User: The target is an HTH LytTR-type domain-containing protein from Coriobacteriales.

Target sequence: MMMSTSHLTVQRGSALVRLPLASIIYLESQHHYLVIHTPSGAFRLREKISAYAARLAGEGFTRIHRYYVVNDAWVSRRSAAAVELTTGDQLPVGRRYRL

Starting antibody Fv, numbered sequentially along each chain: VH: QVQLVQSGAEVKKPGSSVKVSCKASGGTLFDDRISWVRQAPGQGLEWMGWISPFTGATNYAQKFQGRVIITADESSNTAYMELNSLKSEDTAVYYCAKAPDEYEEENFFDENQGFAIWGQGTMVTVSS VL: DIVLTQTPLSLPVSLGDQASISCRSSQSLLDSYGNTYLHWYLQKPGQSPKLLIYKASNRESGVPDRFSGSGSGTDFTLKISRVEAEDLGVYFCSQSSPYRRATFGAGTKLELK

Modelled complex:
């Protein structure tokens, strides 16, 4: 059984912020940026979502779309075409990511 | 600064559907969420939902869940709100609205901004 | 759902008066950074709403300094230090958070006596 990490480290201005994995709602790919959504705001990184999907594999995060990785702890409902988050957000499921 | 221009007024029969457009000019619609808000005559403002246009994520108000569909088209820089199964109570002015485009910090942005940019509104009348 | 309760619903004034409008939230609107998700709008007849104050106390660009917002948590106030004719209309408080569904207060009509 793989032990989960508890944090991601991201930069906010000049400071480093340790984000608890539980506080991450979902990751979103926007053009040239990876956006990490949390209840207190979003972090925009010059990173690829595929790299973060790989890092978070086995940590309760699921790649559902070329644009989305969701934290399973924030999912209230999943269908073939969409994921609904406890926030009420509805994220599309990509055709290649259906289970 | 981005300006939002909406489609013209519509008169609809109960049970039909309406689709209102919201076209952005002076910038891209697709860097941030766009919301739809309505106002019945003499009444207050009522948020209907948002879309993240580039990625397709949505969030709908519970009252409209199952009746509202919000979409966007990148090539035309336009968002759409479709409301199905219209009733006389759906007679209202429908607005598209968004937060400003600017971020507070290079690597972080506060998504808790008010709606600074509004379309001119679209009157939809549902006559029985 | 977060309920926003505005008082009063109608506020008659004379030009030059100070005006004060209250908004109470059913839940705290404070985020983990100390920011508050509460905004104020003015709507004049036949016009779209106009953002006046965002995050409880910040004036939007172009808004005169006679407008000020205050409050925290659940209790918020919009003040107009000297009412001018252009200030007449309906004022709405609102919360809009990317992680909550947005809501609006019922409105306060600022009108001449």
């Amino acid at each position: 059984m793989m032990m989960s990490t508890s944090h991601l480290t991201v930069q906010r201005g000049s400071a480093l912020v340790r984000l608890p994995l539980a506080s991450i709602i979902y990751l979103e790919s926007q053009h040239h940026y990876l956006v990490i959504h949390t209840p207190s705001g979003a972090f925009r990184l010059r990173e690829k979502i595929s790299a973060y999907a790989a890092r978070l594999a086995g940590e309760g995060f699921t790649r559902i779309h070329r644009y989305y990785v969701v934290n399973d702890a924030w999912v209230s409902r999943r269908s073939a075409a969409a994921v609904e988050l406890t926030t009420g957000d509805q994220l599309p499921v990509g055709r290649r990511y259906r289970l | 600064q981005v300006q939002l221009v909406q489609s013209g007024a519509e008169v609809k029969k109960p049970g039909s559907s309406v689709k209102v457009s919201c076209k952005a000019s002076g910038g891209t619609l697709f860097d941030d969420r766009i919301s739809w808000v309505r106002q019945a005559p003499g009444q207050g403002l009522e948020w209907m939902g948002w879309i993240s246009p580039f990625t397709g994520a949505t969030n709908y108000a519970q009252k409209f869940q199952g009746r509202v569909i919000i979409t966007a088209d990148e090539s035309s820089n336009t968002a759409y709100m479709e409301l199905n199964s219209l009733k006389s109570e759906d007679t209202a002015v429908y607005y598209c609205a968004k937060a400003p485009d600017e971020y507070e910090e290079e690597n972080f942005f506060d998504e808790n901004q008010g709606f600074a940019i509004w379309g001119q509104g679209t009157m939809v009348t549902v006559s029985s | 759902d977060i309920v926003l309760t505005q008082t009063p619903l109608s506020l008659p004034v004379s030009l030059g008066d100070q005006a004060s409008i209250s908004c109470r939230s059913s839940q705290s609107l404070l985020d983990s950074y100390g920011n508050t998700y509460l905004h104020w709008y003015l709507q004049k007849p036949g016009q779209s709403p106009k953002l006046l104050i965002y995050k409880a106390s910040n004036r939007e660009s172009g808004v005169p300094d006679r407008f000020s917002g205050s409050g925290s948590g659940t209790d918020f106030t919009l003040k107009i230090s000297r009412v001018e004719a252009e200030d007449l209309g309906v004022y709405f408080c609102s919360q809009s958070s990317p992680y909550r569904r947005a809501t609006f207060g019922a409105g306060t009509k600022l009108e001449l006596k």

Expert: All structures and binding effects here are computed, not measured, and may be mistaken.

User: Take H:T55->Y/H:F108->Y/L:Y33->F, with H: and L: marking antibody chains and target residues unprefixed. H:T55 hydrogen-bonds to E28 and Y68, H:F108 lies against R12 and G41 through F43, and L:Y33 rests on S40.

Expert: The calculation strongly disfavors this mutant, which has no reliable placement. Tyrosine may be too large for the polar site around H:T55, but no swap is isolated. The start remains the reference.

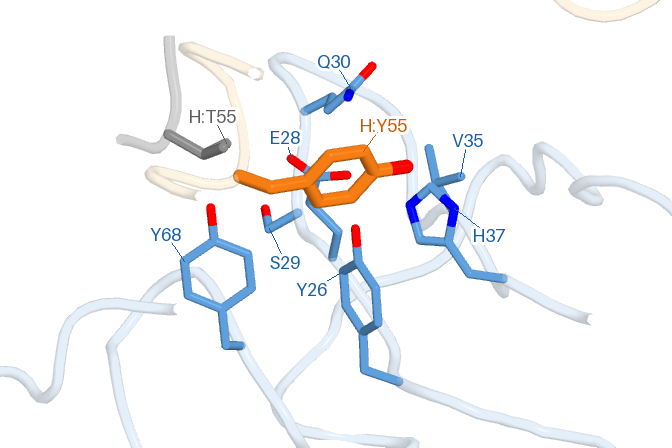
H:T55->Y overlaid on the reference pose near E28 and Y68, with the old side chain gray, the new orange and the target blue. In every panel, a dashed line is a polar contact in that particular model; the discussion ignores those that don't recur across predictions.

User: What about H:E105->G/H:N107->Q/L:Y33->N? H:E105 forms a salt bridge with R12, H:N107 touches Q11 and pairs backbones with R44, and L:Y33 meets S40.

Expert: This is predicted to be roughly neutral, so the reference stays. The salt bridge disappears, H:Q107 keeps the backbone pairing, and L:N33 hydrogen-bonds to S40. Gains and losses may cancel.

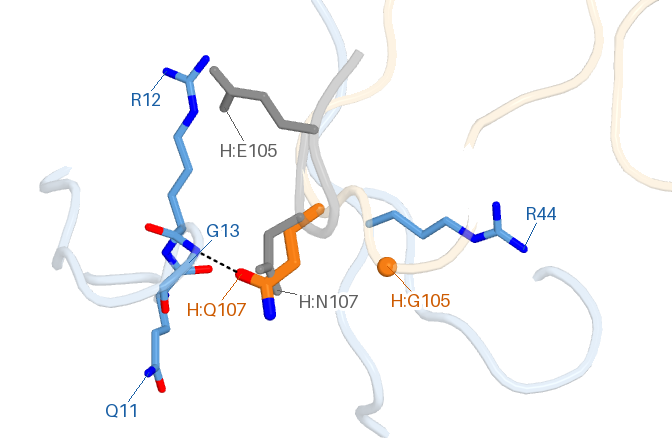
H:N107->Q and H:E105->G beside Q11, R12 and R44.

User: And H:A57->K/H:F109->M? The H:A57 backbone bonds to Y68, while H:F109 sits against A42 and pairs backbones with it.

Expert: The pair is computed to be very unfavorable. With the pose uncertain, crowding by lysine or loss of the aromatic ring are only guesses.

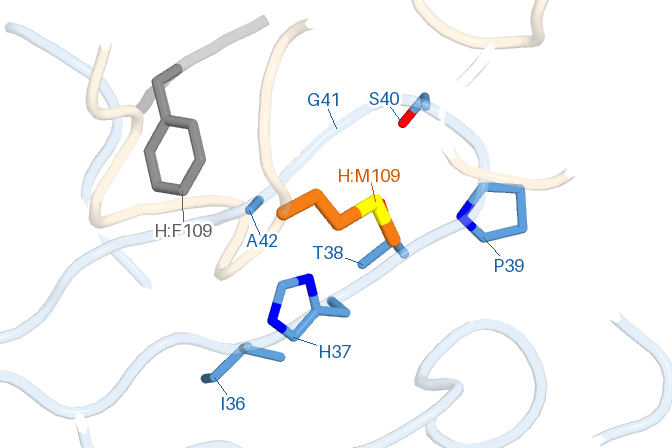
H:F109->M overlaid on the reference pose near G41 and A42.

User: How does H:Y103->D/L:Y33->N/L:R100->S fare? Only L:Y33 has a steady contact, with S40.

Expert: It is predicted to be deleterious. No dependable pose emerges, leaving the cause unclear.

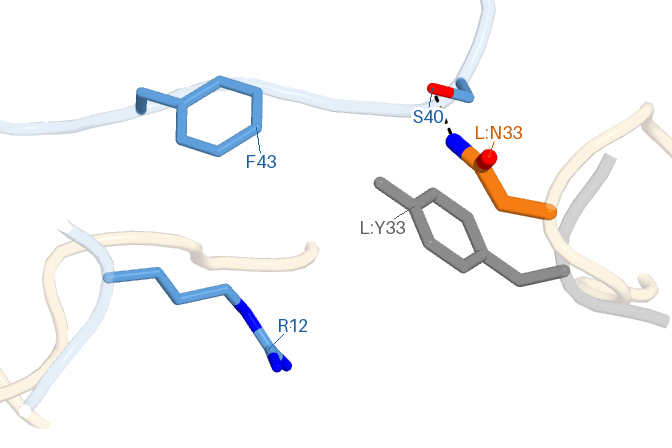
L:Y33->N near R12, S40 and F43.

User: H:R33 hydrogen-bonds to Y26. What does H:R33->Y do?

Expert: This swap alone is strongly disfavored by the calculation, and the binding mode becomes uncertain. Arginine's reach and positive charge probably suit a patch that includes the acidic D89.

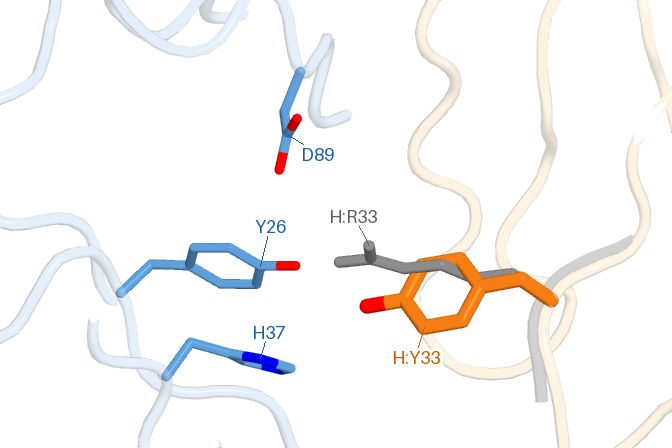
H:R33->Y overlaid on the reference pose near Y26, H37 and D89.

User: And H:Y103->F, where the tyrosine has no lasting target contact?

Expert: That is computed to be favorable and becomes the reference. H:F103 settles against R44, and H:S52 gains a hydrogen bond to Q30. Without its hydroxyl, the ring may lie more easily along the arginine.

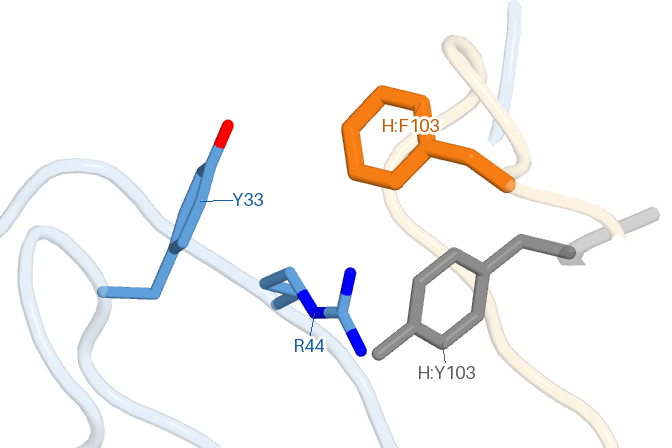
H:Y103->F beside the target's Y33 and R44.

User: What of H:S52->T/H:F109->W? H:S52 bonds to E28 and Q30, and H:F109 pairs backbones with A42.

Expert: The prediction is severely deleterious, with no trustworthy pose. Both swaps add bulk, so either could overcrowd its site.

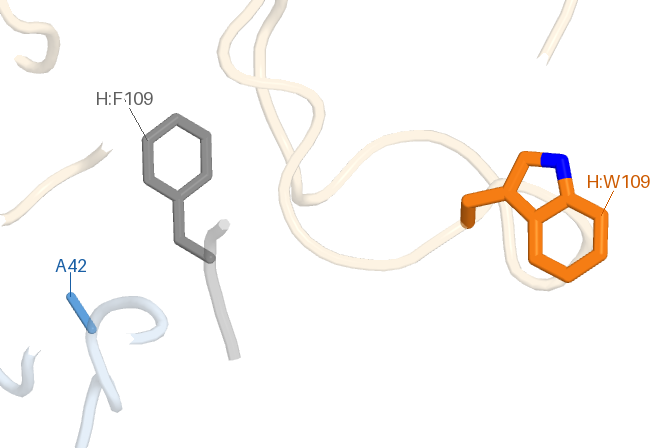
H:F109->W overlaid on the reference pose near A42.

User: Consider L:D31->N/L:Y33->N. L:D31 only grazes S40, and L:Y33 leans on it.

Expert: The calculation strongly favors this pair, making it the new reference. L:N31 hydrogen-bonds to the P39 backbone and L:N33 to the S40 backbone. H:F109 gains contact with R44 and L:Y99 with W74, although H:R33 loses a salt bridge to D89. Short amides likely suit this exposed loop because they can donate hydrogen bonds to its carbonyls, but neither swap is tested alone.

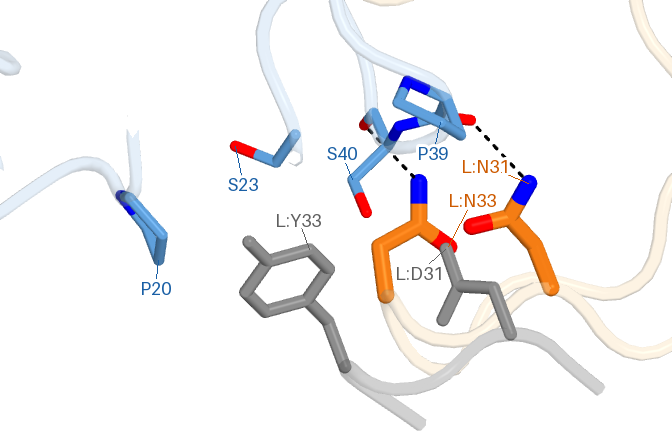
L:D31->N and L:Y33->N beside P39 and S40.

User: What about the heavy chain's H:D31->N? That aspartate just brushes Q30.

Expert: It is computed to be highly unfavorable. The asparagine skims H31, H:S52 loses its bonds to E28 and Q30, and H:A57 stops resting on Y68. The aspartate may help position the neighboring CDR-H2 loop.

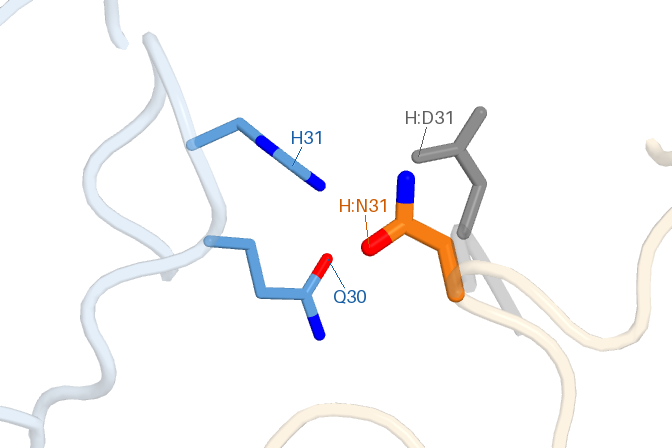
H:D31->N near the target's Q30 and H31.

User: And H:S52->R/L:R100->K? H:S52 bonds to E28 and Q30, and L:R100 now forms a salt bridge with D89.

Expert: The predicted effect is about neutral, and the reference stands. H:R52 bonds to Y26 instead, and L:K100 loses the bridge. L:Y99 picks up I25, H37 and T38, perhaps compensating.

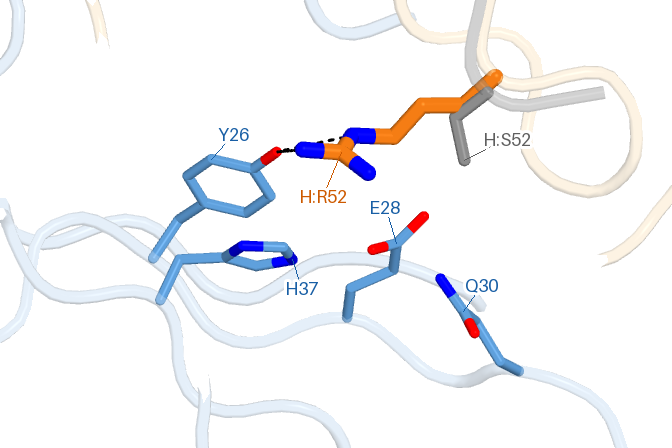
H:S52->R among Y26, E28, Q30 and H37.

User: How about H:G56->A/H:F108->S/H:F109->I? H:G56 lightly touches Y68, Q90 and P92. H:F108 covers R12 and G41 through F43, and H:F109 covers V35, A42 and R44.

Expert: This mutant is heavily disfavored by the calculation. H:S108 keeps only R12, H:I109 keeps only A42, and H:A57 loses Y68. Smaller side chains probably leave the target's strands poorly covered, though H:A56 may also disturb its loop.

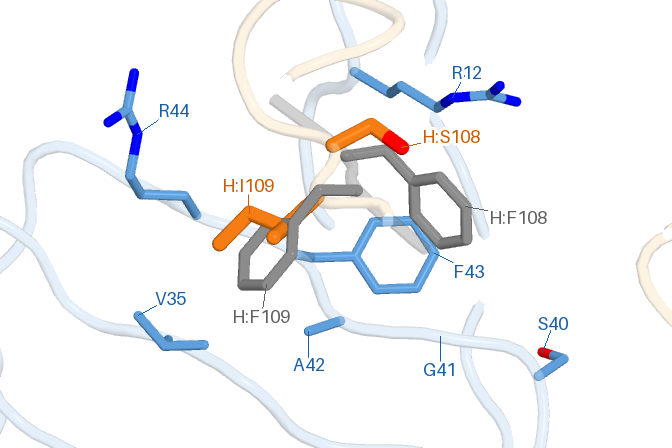
H:F108->S and H:F109->I against R12, V35 and A42 through R44.

User: What does H:N107->E do? The asparagine touches Q11 and bonds to the R44 backbone through both its side chain and its own backbone.

Expert: Alone, it is predicted to be deleterious. Glutamate keeps the backbone pairing and reaches R12 and G13, but gives up Q11 and the side-chain bond to R44. H:S52 also loses Q30. The new contacts apparently fall short in this setting.

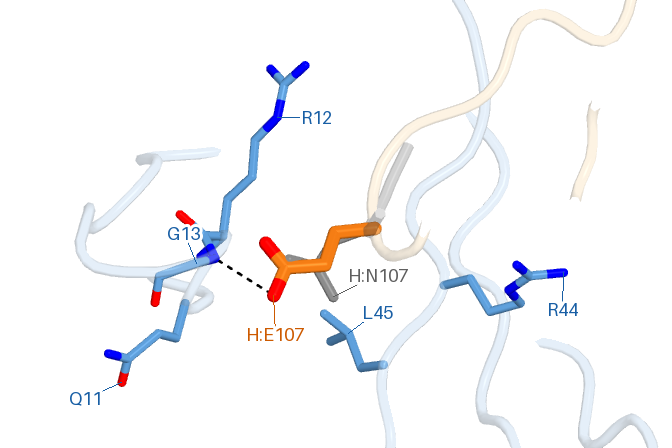
H:N107->E near Q11, R12, G13 and R44.

User: And H:N107->E/L:S96->T, where L:S96 has no stable target contact?

Expert: Together they are computed to be very unfavorable. H:E107 bonds to the G13 and R44 backbones, while L:T96 stays off the target. The contacts don't explain the larger penalty.

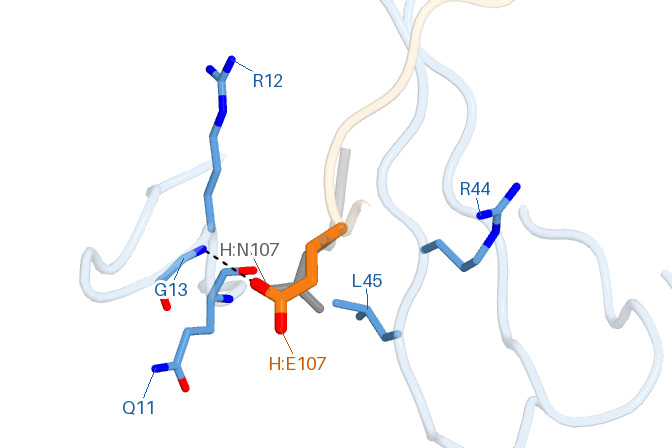
H:N107->E beside G13 and R44.

User: What about H:S52->A/L:Y99->F/L:R100->K? H:S52 bonds to E28 and Q30, L:Y99 touches P39, W74 and T87, and L:R100 pairs with D89.

Expert: The calculation disfavors it. Alanine cannot make serine's hydrogen bonds, L:K100 misses D89, and L:F99 trades W74 for I25. The lost polar contacts plausibly account for the decline.

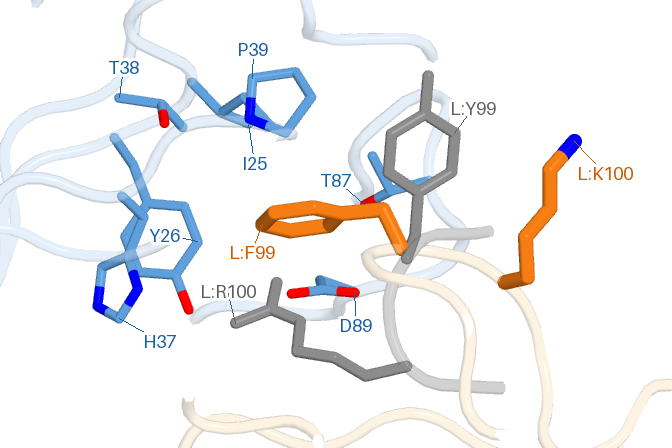
L:Y99->F and L:R100->K near I25, P39, T87 and D89.

User: And H:E104->P/H:N107->E? H:E104 grazes R12, and H:N107 holds Q11 and R44.

Expert: A deleterious effect is predicted. Proline only brushes R44, and H:E107 again bonds to the G13 and R44 backbones, so little seems to replace the asparagine's lost contacts.

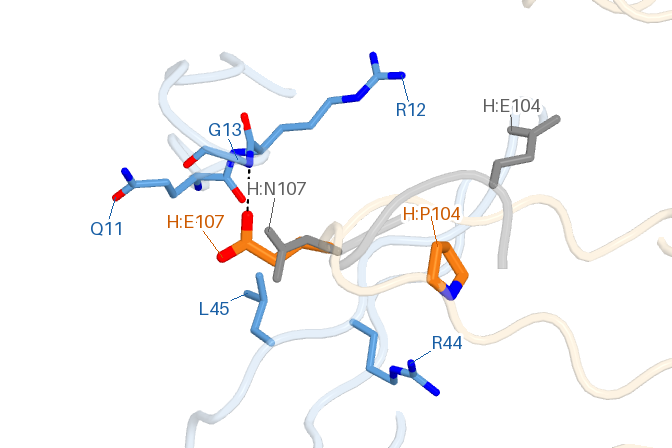
H:E104->P and H:N107->E near R12, G13 and R44.

User: Consider H:F54->T/L:N33->L/L:R100->N. H:F54 lies against Q30, H31 and Y67, L:N33 bonds to the S40 backbone, and L:R100 pairs with D89.

Expert: This is computed to be strongly unfavorable. Threonine hardly reaches H31 and Y67, leucine touches S40 without bonding, and the D89 bridge goes. L:N31 also loses its bond to P39. Any of these losses could contribute.

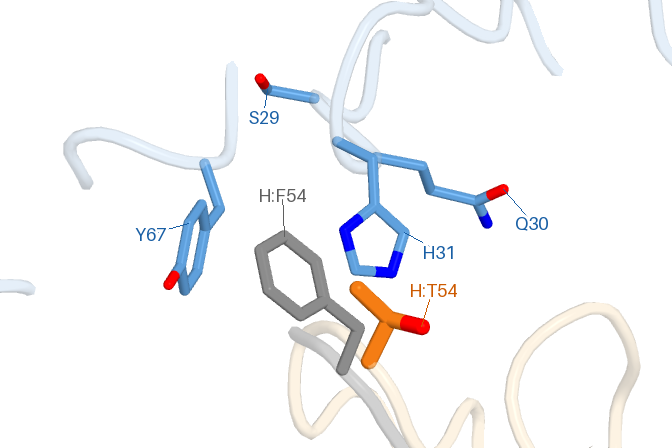
H:F54->T near Q30, H31 and Y67.

User: H:E106 makes no persistent target contact. How does H:E106->V fare?

Expert: It is disfavored by the calculation. Valine only skims R44, while H:N107 gains R12 and L:Y99 gains I25. These contacts offer no clear explanation.

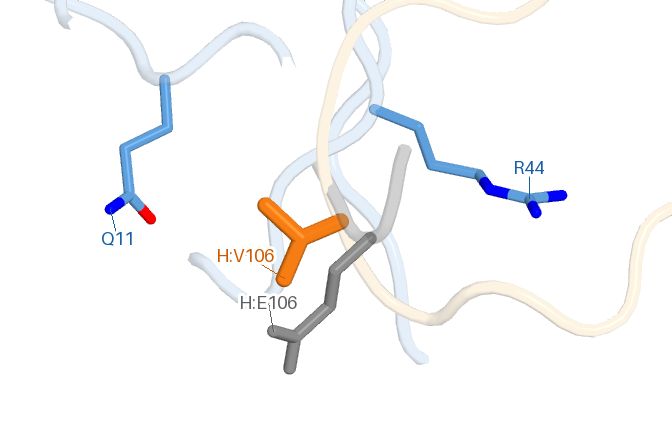
H:E106->V near Q11 and R44, with the reference overlaid on the new pose.

User: And H:A57->G/H:E106->V/H:N107->E? H:A57 rests on Y68 and bonds to it through the backbone, H:E106 is free, and H:N107 holds Q11 and R44.

Expert: The combination is predicted to be beneficial and becomes the reference. H:G57 and H:E107 keep their backbone bonds, H:V106 meets the hydrophobic L45, and H:F109 adds F43. Both CDR-H3 swaps were unfavorable alone. Together they shift a negative charge along the loop, which may let valine settle, though glycine's share is unknown.

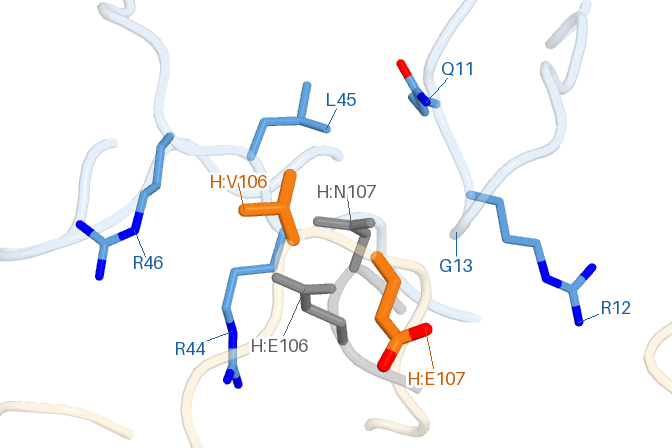
H:E106->V and H:N107->E near R44 and L45.

User: Which design is best overall?

Expert: That last mutant, which the calculation strongly favors over the start, with a confidently modelled interface. It carries H:A57->G/H:Y103->F/H:E106->V/H:N107->E/L:D31->N/L:Y33->N.

Final sequence: VH: QVQLVQSGAEVKKPGSSVKVSCKASGGTLFDDRISWVRQAPGQGLEWMGWISPFTGGTNYAQKFQGRVIITADESSNTAYMELNSLKSEDTAVYYCAKAPDEFEEVEFFDENQGFAIWGQGTMVTVSS VL: DIVLTQTPLSLPVSLGDQASISCRSSQSLLNSNGNTYLHWYLQKPGQSPKLLIYKASNRESGVPDRFSGSGSGTDFTLKISRVEAEDLGVYFCSQSSPYRRATFGAGTKLELK

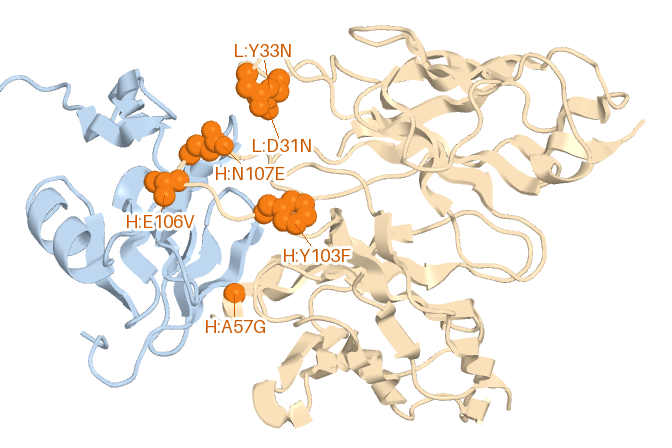
The final complex, target pale blue and binder pale orange, with side chains that differ from the start as orange spheres.

User: What does this target want from a binder?

Expert: The predictions favor a CDR-H3 that pairs backbones with A42 and R44, with phenylalanines at H:108 and H:109 covering the surrounding surface. They also prefer phenylalanine to tyrosine at H:103. The P39 and S40 backbone appears to want short hydrogen-bond donors, supplied by L:N31 and L:N33, with L:Y99 alongside.

Elsewhere, the favored design keeps H:R33 on Y26, small hydroxyl side chains at H:52 and H:55 for E28, and aromatic H:F54 against Q30, H31 and Y67. H:W50, H:T58 and H:N59 hold T87 through Q90, though none was varied.

The predictions argue against tyrosine at H:33, asparagine at H:31, and introducing H:V106 or H:E107 alone. Replacing the contacting phenylalanines or enlarging H:55 through H:57 also looks risky, although that evidence comes only from combined swaps.